A helical minibinder for a Rhynchospora cystatin

The surface that the binder covers on this target, a cystatin domain-containing protein from Rhynchospora, consists of β-strands, their neighboring loops and a small part of a helix. It presents a mixture of acidic, polar and nonpolar side chains.

Target sequence: MKHFFIMLPLLLISLSFHVPTSHSAGGWKPIENITDPHVQEIGNYAVSEHNRQSGDNLEFLGVMSGEKQVVAGTNYRLVLEASDEEGNVASYQAVVYERVWEGYRELNSFNHV

The binder has 65 residues, arranged as two helices joined by a loop.

Starting sequence: MSPKERAELYWRMFIDEANAHIINLIQASPGGKLTPEVEREIRAKIEEARQRWLPKRAEVAAEAQ

Predicted structure:
Amino acid sequence: MKHFFIMLPLLLISLSFHVPTSHSAGGWKPIENITDPHVQEIGNYAVSEHNRQSGDNLEFLGVMSGEKQVVAGTNYRLVLEASDEEGNVASYQAVVYERVWEGYRELNSFNHV
Amino acid sequence: MSPKERAELYWRMFIDEANAHIINLIQASPGGKLTPEVEREIRAKIEEARQRWLPKRAEVAAEAQ
């Protein structure tokens, strides 16, 4: 079993350039079905984890767009909408890493856009 | 229904309507793609939902004082 090579997903997250090519920074691909319940669940996780880490109280409204890279697990890069407690809606970009076969998720970034 | 319960109902109506607009408008777009036009329509529909429900929530919260 090749655990060492499979367990190096950090290399796939480190680079992102504005020139979109299939061999740039891990080859991000558009998510074909953004309304897929699993994709929406990843977005909800991102908002919940952001709240836990930052002390914000955002409520997830929905993923608007996103990309993924499928190598040793899945990186999701999502543009999602969330509401503050007053009903003000804003867009956020989140990066979530998931190894679905292990039930593992990790929020790597969350930023207002 | 108590004032607290009515306020939560209005909040839930806002959240559920906003979520449905995102899902439905993206699914109705060609190829399920977010375009600037679809994004503008989503934002407009969410603002309509906000205006429909959140003033009612605020009024009920004031009554509970």
């Amino acid at each position: 079993m090749k655990h060492f090579f499979i367990m190096l997903p950090l290399l796939l997250i480190s680079l992102s350039f504005h020139v979109p090519t299939s061999h740039s920074a891990g080859g991000w691909k558009p998510i074909e079905n953004i309304t897929d319940p699993h994709v929406q669940e990843i977005g909800n996780y991102a908002v919940s984890e952001h709240n836990r880490q930052s002390g914000d109280n955002l409520e997830f409204l929905g993923v608007m767009s996103g990309e993924k890279q499928v190598v040793a697990g899945t990186n999701y890069r999502l543009v999602l909408e969330a509401s503050d407690e007053e009903g003000n809606v804003a867009s956020y970009q989140a990066v979530v890493y998931e190894r679905v076969w292990e039930g593992y998720r990790e929020l790597n970034s969350f930023n207002h856009v | 229904m108590s004032p607290k319960e009515r306020a939560e109902l209005y909040w839930r109506m806002f959240i559920d309507e906003a979520n449905a607009h995102i899902i439905n408008l993206i699914q109705a777009s060609p190829g399920g793609k977010l375009t600037p036009e679809v994004e503008r329509e989503i934002r407009a529909k969410i603002e309509e939902a906000r205006q429909r429900w959140l003033p009612k929530r605020a009024e009920v919260a004031a009554e509970a004082q």

The structures and outcomes described here are computed predictions, and experiments might show different effects on binding. Each round makes one or more substitutions in the reference, the best design so far, and is judged against it. The first reference is the starting design, which cannot be placed on the target with confidence.

Round 1 changes Ile42 to Ala in the binder's second helix, and the variant ranks lower. Alanine offers less nonpolar surface than isoleucine, but neither design has a reliable position on the target, so contacts cannot explain the difference.

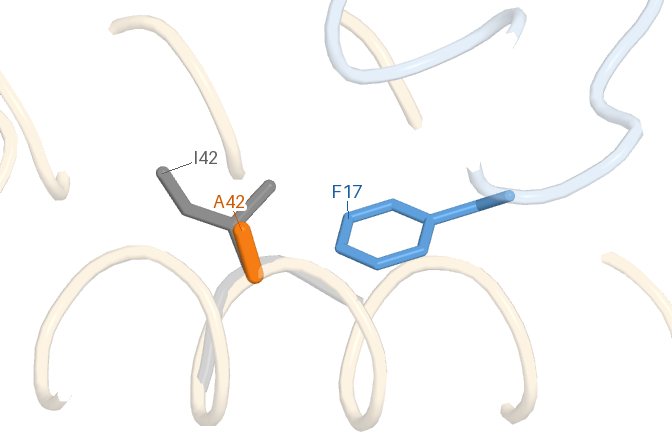
Ile42 to Ala, overlaid near target Phe17, with the old side chain in gray, the new one in orange and the target in blue. Dashes in these pictures mark polar contacts in a single prediction; the discussion ignores those that don't recur across predictions.

Round 2 changes Asn19 to Arg in the first helix, and the calculation favors it. The binder now takes a defined position, in which Arg19 forms a salt bridge with target Glu59, hydrogen-bonds to the backbone of Phe60 and lies against Leu61. Arginine probably suits this site because its long stem can cover the leucine while its charged tip reaches the carboxylate. This design becomes the reference.

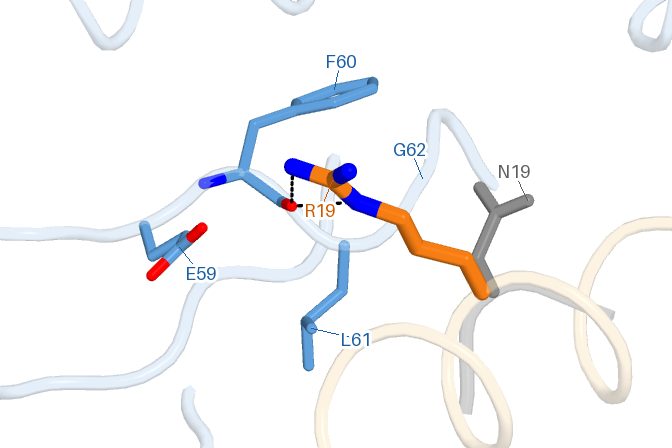
Asn19 to Arg, with target Glu59, Phe60, Leu61 and Gly62.

Round 3 combines Phe14 to Leu in the first helix with Leu54 to Phe in the second, and the pair ranks far lower. In the reference, Phe14 rests against target Gly87, while Leu54 only grazes Glu86 and Gly87. The variant has no dependable placement. Glycine leaves its backbone open to a flat ring, so losing Phe14 may matter, but the two effects cannot be separated.

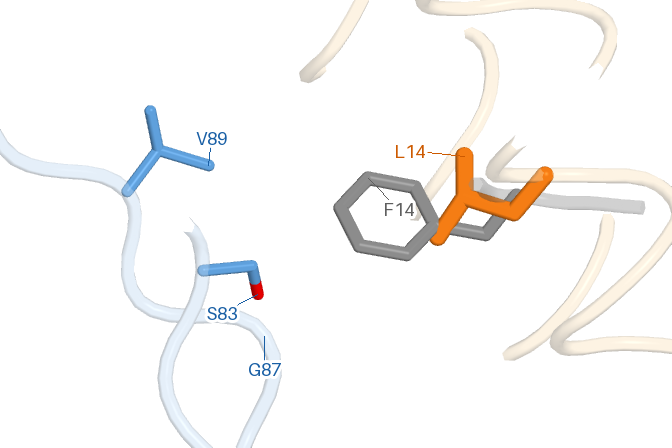
Phe14 to Leu, overlaid beside target Ser83, Gly87 and Val89.

In round 4, Leu54 to Ile is disfavored by the calculation. The leucine's contact with target Glu86 and Gly87 is marginal, yet its isomer leaves the binding mode uncertain. The contacts explain little here, although a β-branched residue may suit the helix less well.

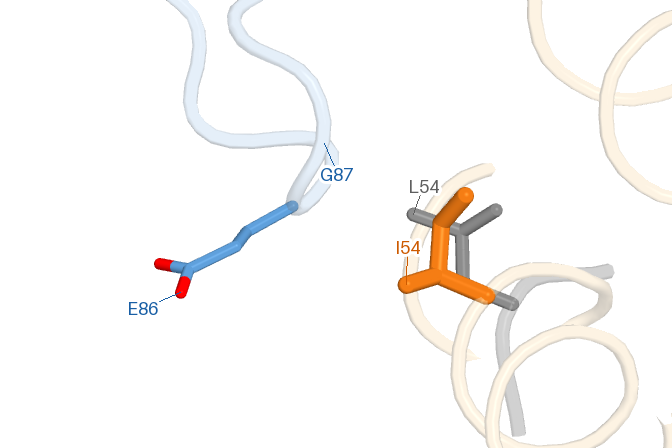
Leu54 to Ile, with target Glu86 and Gly87.

Round 5 takes Trp11 to Phe in the first helix, and the design ranks far lower. The tryptophan hydrogen-bonds to target Glu59 and lies against Glu85 and Gly87, whereas the variant finds no clear position. Phenylalanine is smaller and lacks the indole NH, which suggests that an aromatic ring alone is insufficient.

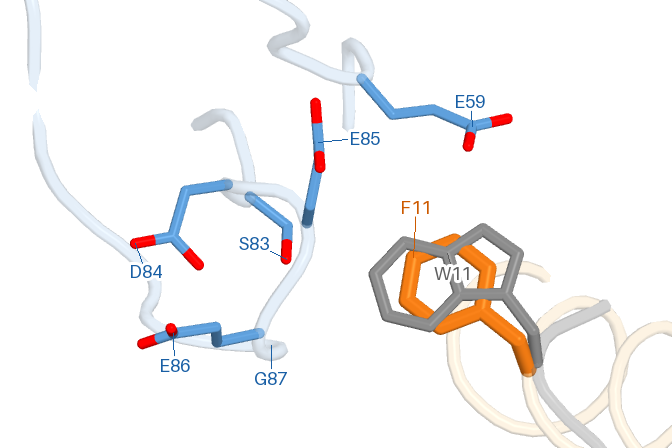
Trp11 to Phe, overlaid beside target Glu59 and Ser83 through Gly87.

Arg19 to Phe, in round 6, is strongly disfavored. A phenyl ring could in principle cover target Leu61, but it can reproduce neither the salt bridge to Glu59 nor the hydrogen bond to the Phe60 backbone. The complex becomes uncertain, consistent with those polar contacts helping to locate the first helix.

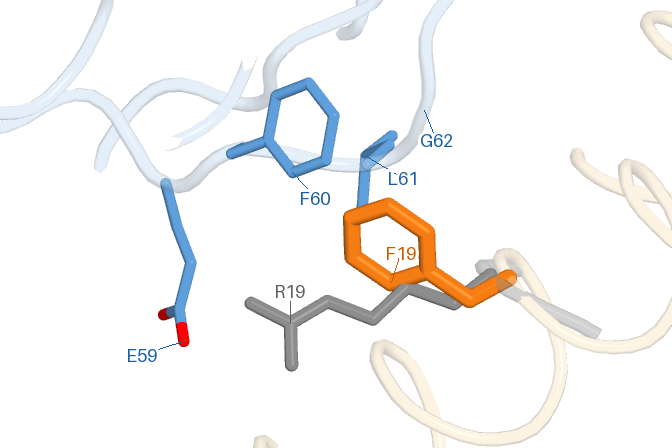
Arg19 to Phe, overlaid beside target Glu59 through Gly62.

Round 7 changes Arg43 to Asn in the second helix, and the result ranks far lower. Arg43 makes a salt bridge with target Glu81 and a hydrogen bond with Ser91. With asparagine, which is neutral and probably too short to span the same gap, no reliable arrangement emerges.

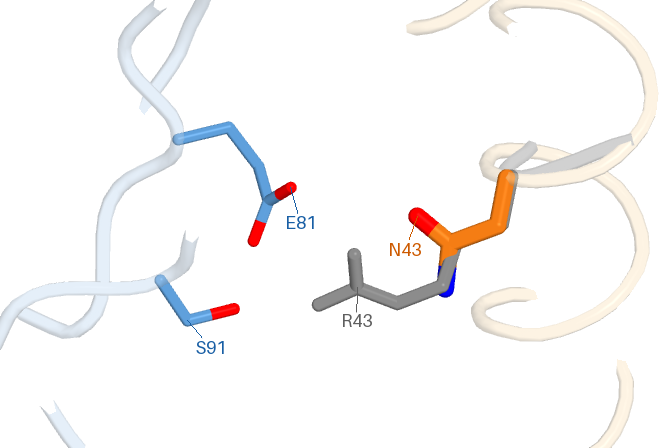
Arg43 to Asn, overlaid beside target Glu81 and Ser91.

In round 8, Gln27 to Leu, near the end of the first helix, ranks lower. The glutamine both touches target Thr35 and hydrogen-bonds to it, while the variant's position is in doubt. Leucine has similar bulk but no amide, so the missing polar group is a plausible cause.

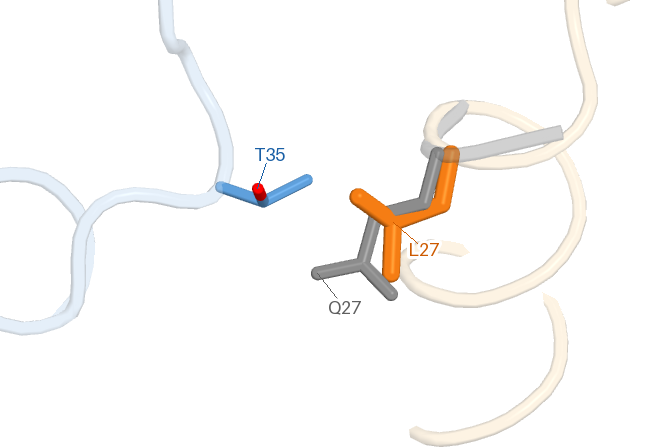
Gln27 to Leu, with target Thr35.

Round 9 takes Arg50 to Ile in the second helix, a substitution the calculation strongly disfavors. Arg50 lies against target Gly87 and hydrogen-bonds to its backbone. The variant cannot be placed reliably, perhaps because the isoleucine side chain has neither the reach nor the donor groups to engage that loop.

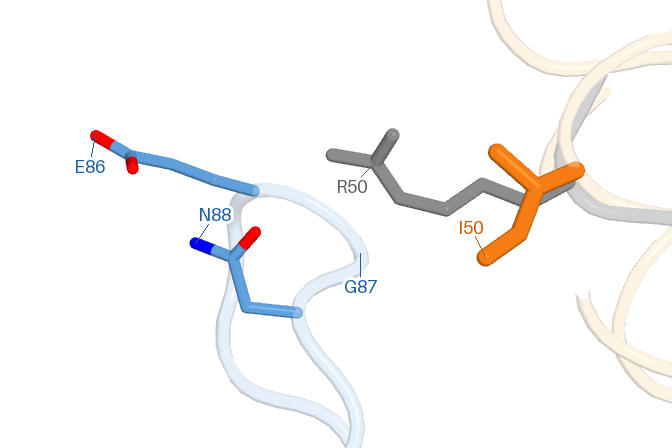
Arg50 to Ile, overlaid beside target Glu86, Gly87 and Asn88.

Round 10 changes Lys33 to Gln and Leu34 to Ala in the binder's loop, and the design ranks far higher. Lys33 has no persistent partner, but Gln33 hydrogen-bonds to the backbone of target Ile31 and Gly66 and rests against Ser65. Ala34 keeps the leucine's contact with target Met64 and adds a hydrogen bond between their backbones.

Elsewhere, binder Gly32 gains a backbone-to-backbone hydrogen bond with target Ile34, and binder Glu39 and Ile46 meet target Met64 and Val89, respectively. Binder Gln27 loses its hydrogen bond to target Thr35. The smaller alanine may let the loop settle closer while the glutamine amide secures it, although the gain can be assigned only to the pair. Both substitutions join Arg19 in the new reference.

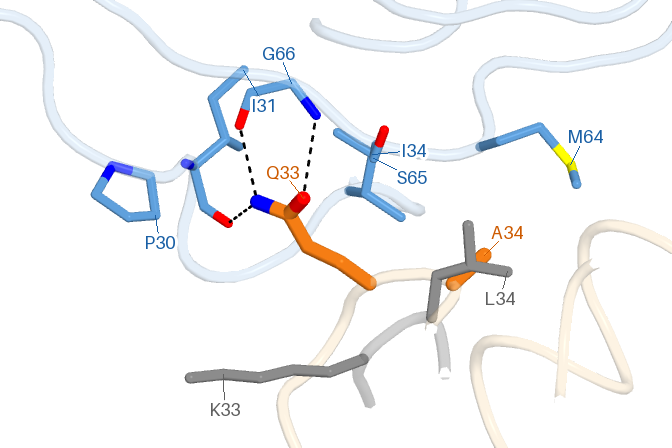
Lys33 to Gln and Leu34 to Ala, with target Pro30, Ile31, Ile34 and Met64 through Gly66.

Round 11 applies Trp11 to Phe to this reference, and it ranks far lower. Trp11 still bonds to target Glu59 and covers Glu85 and Gly87, and its replacement again leaves the binder without a clear position. The added loop contacts apparently cannot make up for the indole.

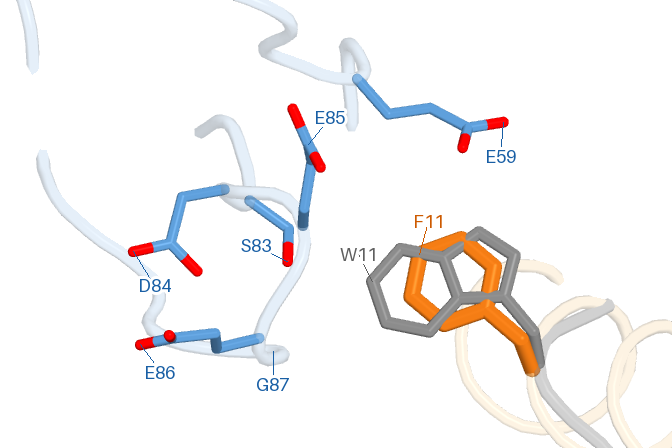
Trp11 to Phe, overlaid near target Glu59, Glu85 and Gly87.

In round 12, Trp11 to Asn together with Phe14 to Glu is strongly disfavored. Neither new residue holds a contact where the rings met target Glu59, Glu85 and Gly87. Binder Ala18 also leaves target Leu61, and binder Gly32 loses its bond to target Ile34. Lost aromatic surface and a negative charge near an acidic loop could both contribute.

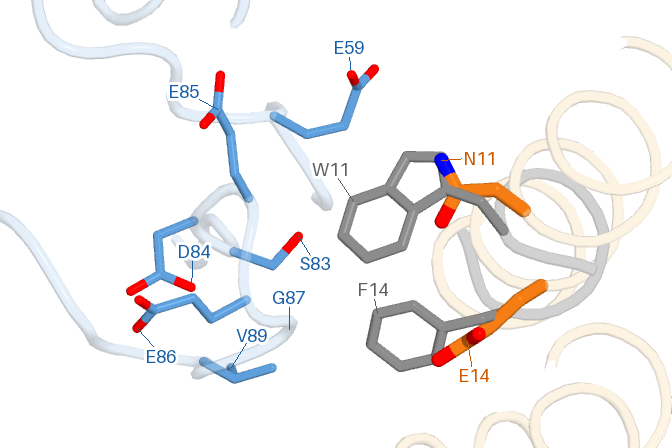
Trp11 to Asn and Phe14 to Glu, with target Glu59, Ser83 through Gly87, and Val89.

Round 13 changes Arg43 to Tyr, and the variant ranks far lower. In this reference the arginine only brushes target Ser91, so its contacts do not explain why tyrosine makes the whole placement uncertain. Since asparagine also fares poorly, a flexible, positive side chain near target Glu81 may matter even without a steady salt bridge.

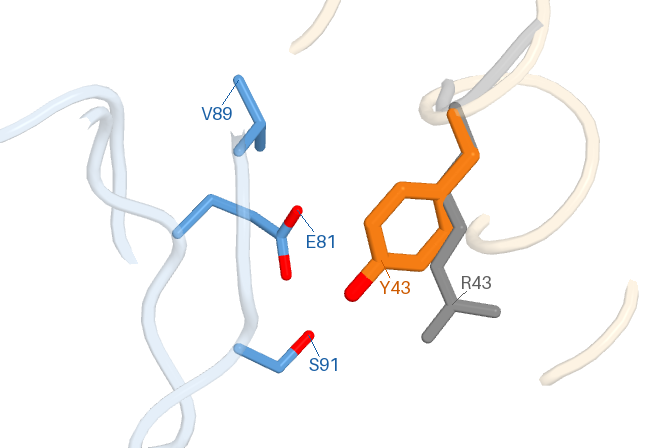
Arg43 to Tyr, overlaid beside target Glu81, Val89 and Ser91.

With Ala34 to Gly in the binder's loop, the design of round 14 ranks lower. The backbone hydrogen bond to target Met64 survives, but the packing against it disappears. Neighboring binder Gln33 loses its contact with target Ser65 and its bond to Gly66. The alanine methyl probably supplies nonpolar contact and restrains the loop as well.

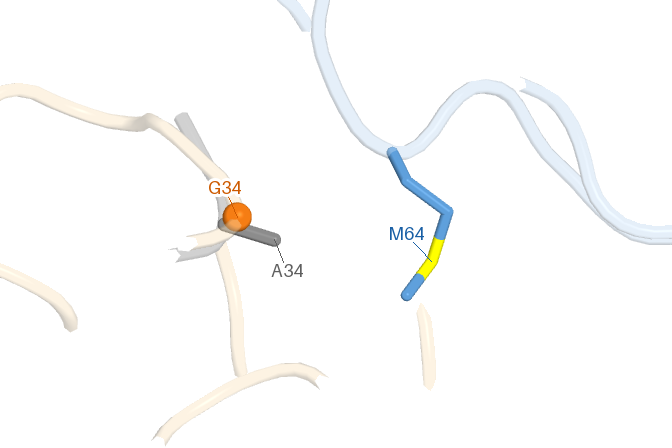
Ala34 to Gly, with target Met64.

Round 15 pairs Trp11 to Thr with Gln33 to Trp, and the calculation disfavors them by a wide margin. No trustworthy complex results. Threonine is probably too small to span target Glu59, Glu85 and Gly87, and a bulky indole is unlikely to copy the glutamine's bonds to the backbone of target Ile31 and Gly66. Either substitution, or both, could be responsible.

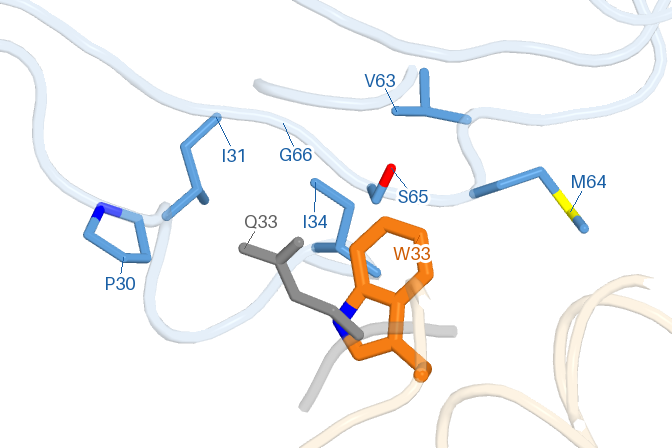
Gln33 to Trp, overlaid beside target Pro30, Ile31, Ile34 and Val63 through Gly66.

In round 16, Arg19 to Gln ranks far lower. Glutamine keeps the hydrogen bond to the backbone of target Phe60 and the contact with Leu61, but it cannot form the salt bridge to Glu59. The bonds from binder Trp11 to target Glu59 and from binder Gly32 to target Ile34 also vanish. Taken with asparagine and phenylalanine at this position, the result points to positive charge as the likely advantage of arginine.

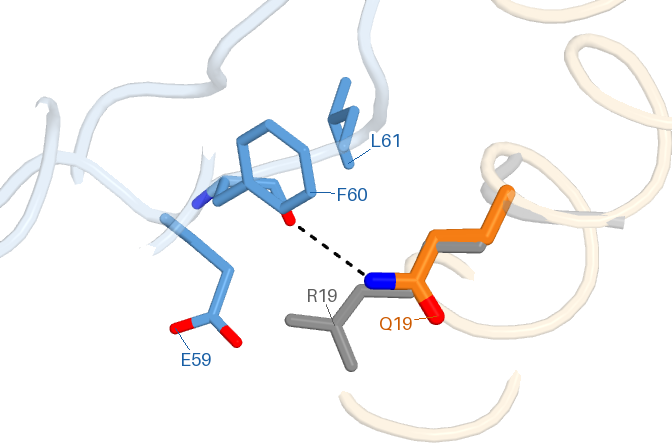
Arg19 to Gln, with target Glu59, Phe60 and Leu61.

Round 17 takes Ile22 to Phe in the first helix, and the substitution is disfavored. The ring retains the isoleucine's contacts with target Leu61, Gly62, Met64 and Glu81 and adds Val63. However, binder Ala18 and Ile23 lose touch with target Leu61 and Thr35, respectively, and binder Trp11 now leans on target Glu59 without a hydrogen bond. The larger side chain may shift the helix, gaining local contact at its neighbors' expense.

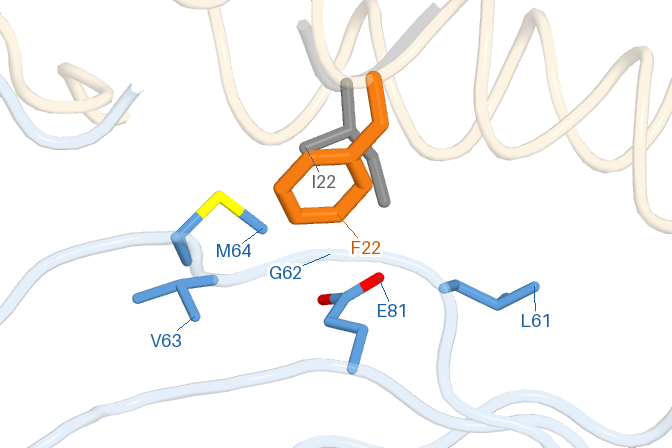
Ile22 to Phe, with target Leu61 through Met64 and Glu81.

In round 18, Ser29 to Gly in the binder's loop is favored by the calculation. Neither residue makes lasting contact with the target, but nearby binder Gln27 regains its hydrogen bond to target Thr35. The effect is presumably indirect, since glycine allows backbone angles that may ease the turn out of the first helix. The substitution is carried into the reference.

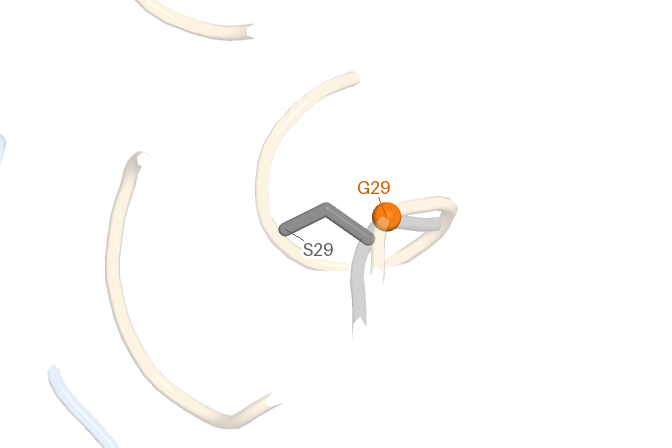
Ser29 to Gly, with no target residue near enough to be drawn.

Round 19 changes Ile23 to Trp and Ile26 to Gly in the first helix, and the pair ranks far lower. Trp23 keeps the contact with target Thr35 but loses Gln40, and Gly26 gives up the packing against target Ile34, Thr35 and Met64. The hydrogen bonds from binder Gln27 and Gly32 disappear. Binder Gln33 newly touches target Ile34, and binder Arg50 bonds to the backbone of target Glu86, evidently without compensating. A cavity at binder position 26, a less stable helix or a poorly fitting tryptophan could each play a part.

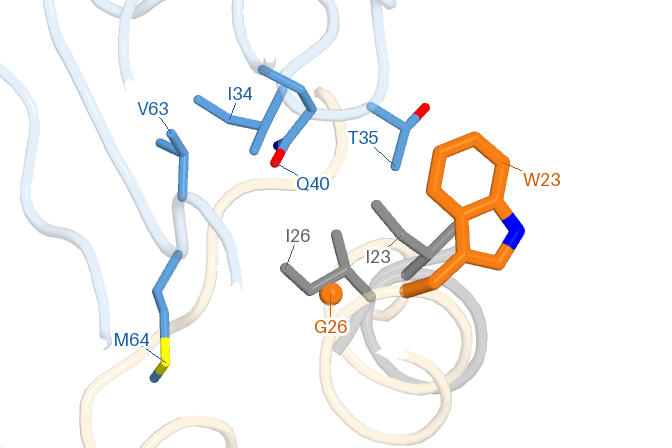
Ile23 to Trp and Ile26 to Gly, with target Ile34, Thr35, Gln40, Val63 and Met64.

The best design overall is that of round 18, which carries Asn19 to Arg, Ser29 to Gly, Lys33 to Gln and Leu34 to Ala. It ranks far higher than the starting design, and its interface is predicted with confidence.

Final sequence: MSPKERAELYWRMFIDEARAHIINLIQAGPGGQATPEVEREIRAKIEEARQRWLPKRAEVAAEAQ

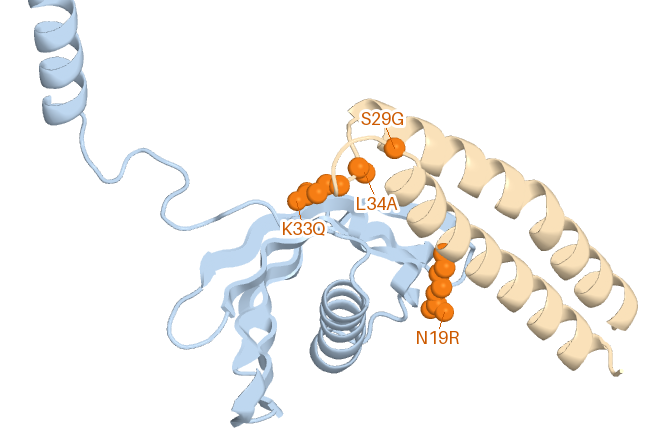
The whole final complex, with the target in pale blue, the binder in pale orange and the side chains that differ from the start as orange spheres.

The predictions favor a binder that surrounds a nonpolar center with well-placed charges and hydrogen bonds. At the center, binder Ile15, Ala18, Ile22, Ile26 and Ile42 cover target Leu61 and Met64 with aliphatic side chains, while binder Ile23 and the amide of Gln27 meet target Thr35. The acidic residues call for long, positive partners: in the final model, binder Arg19 and the untested Arg12 pair with target Glu59, and binder Arg43 pairs with target Glu81. Around target Gly87, the preferred binder has an indole at position 11 that also bonds to target Glu59, an arginine at 50 that reaches the backbone and, less certainly, an aromatic ring at 14.

In the binder's loop, the calculation favors glycine at 29 and the combination of glutamine at 33 with alanine at 34, which engages the target's backbone directly. It disfavors neutral replacements for the arginines at 19, 43 and 50, smaller residues in place of Trp11, extra bulk at 22, a leucine at 27, and trimming position 34 to glycine or 42 to alanine. For predicted binding to this surface, a side chain appears most useful when it makes its own contacts and leaves those of its neighbors intact.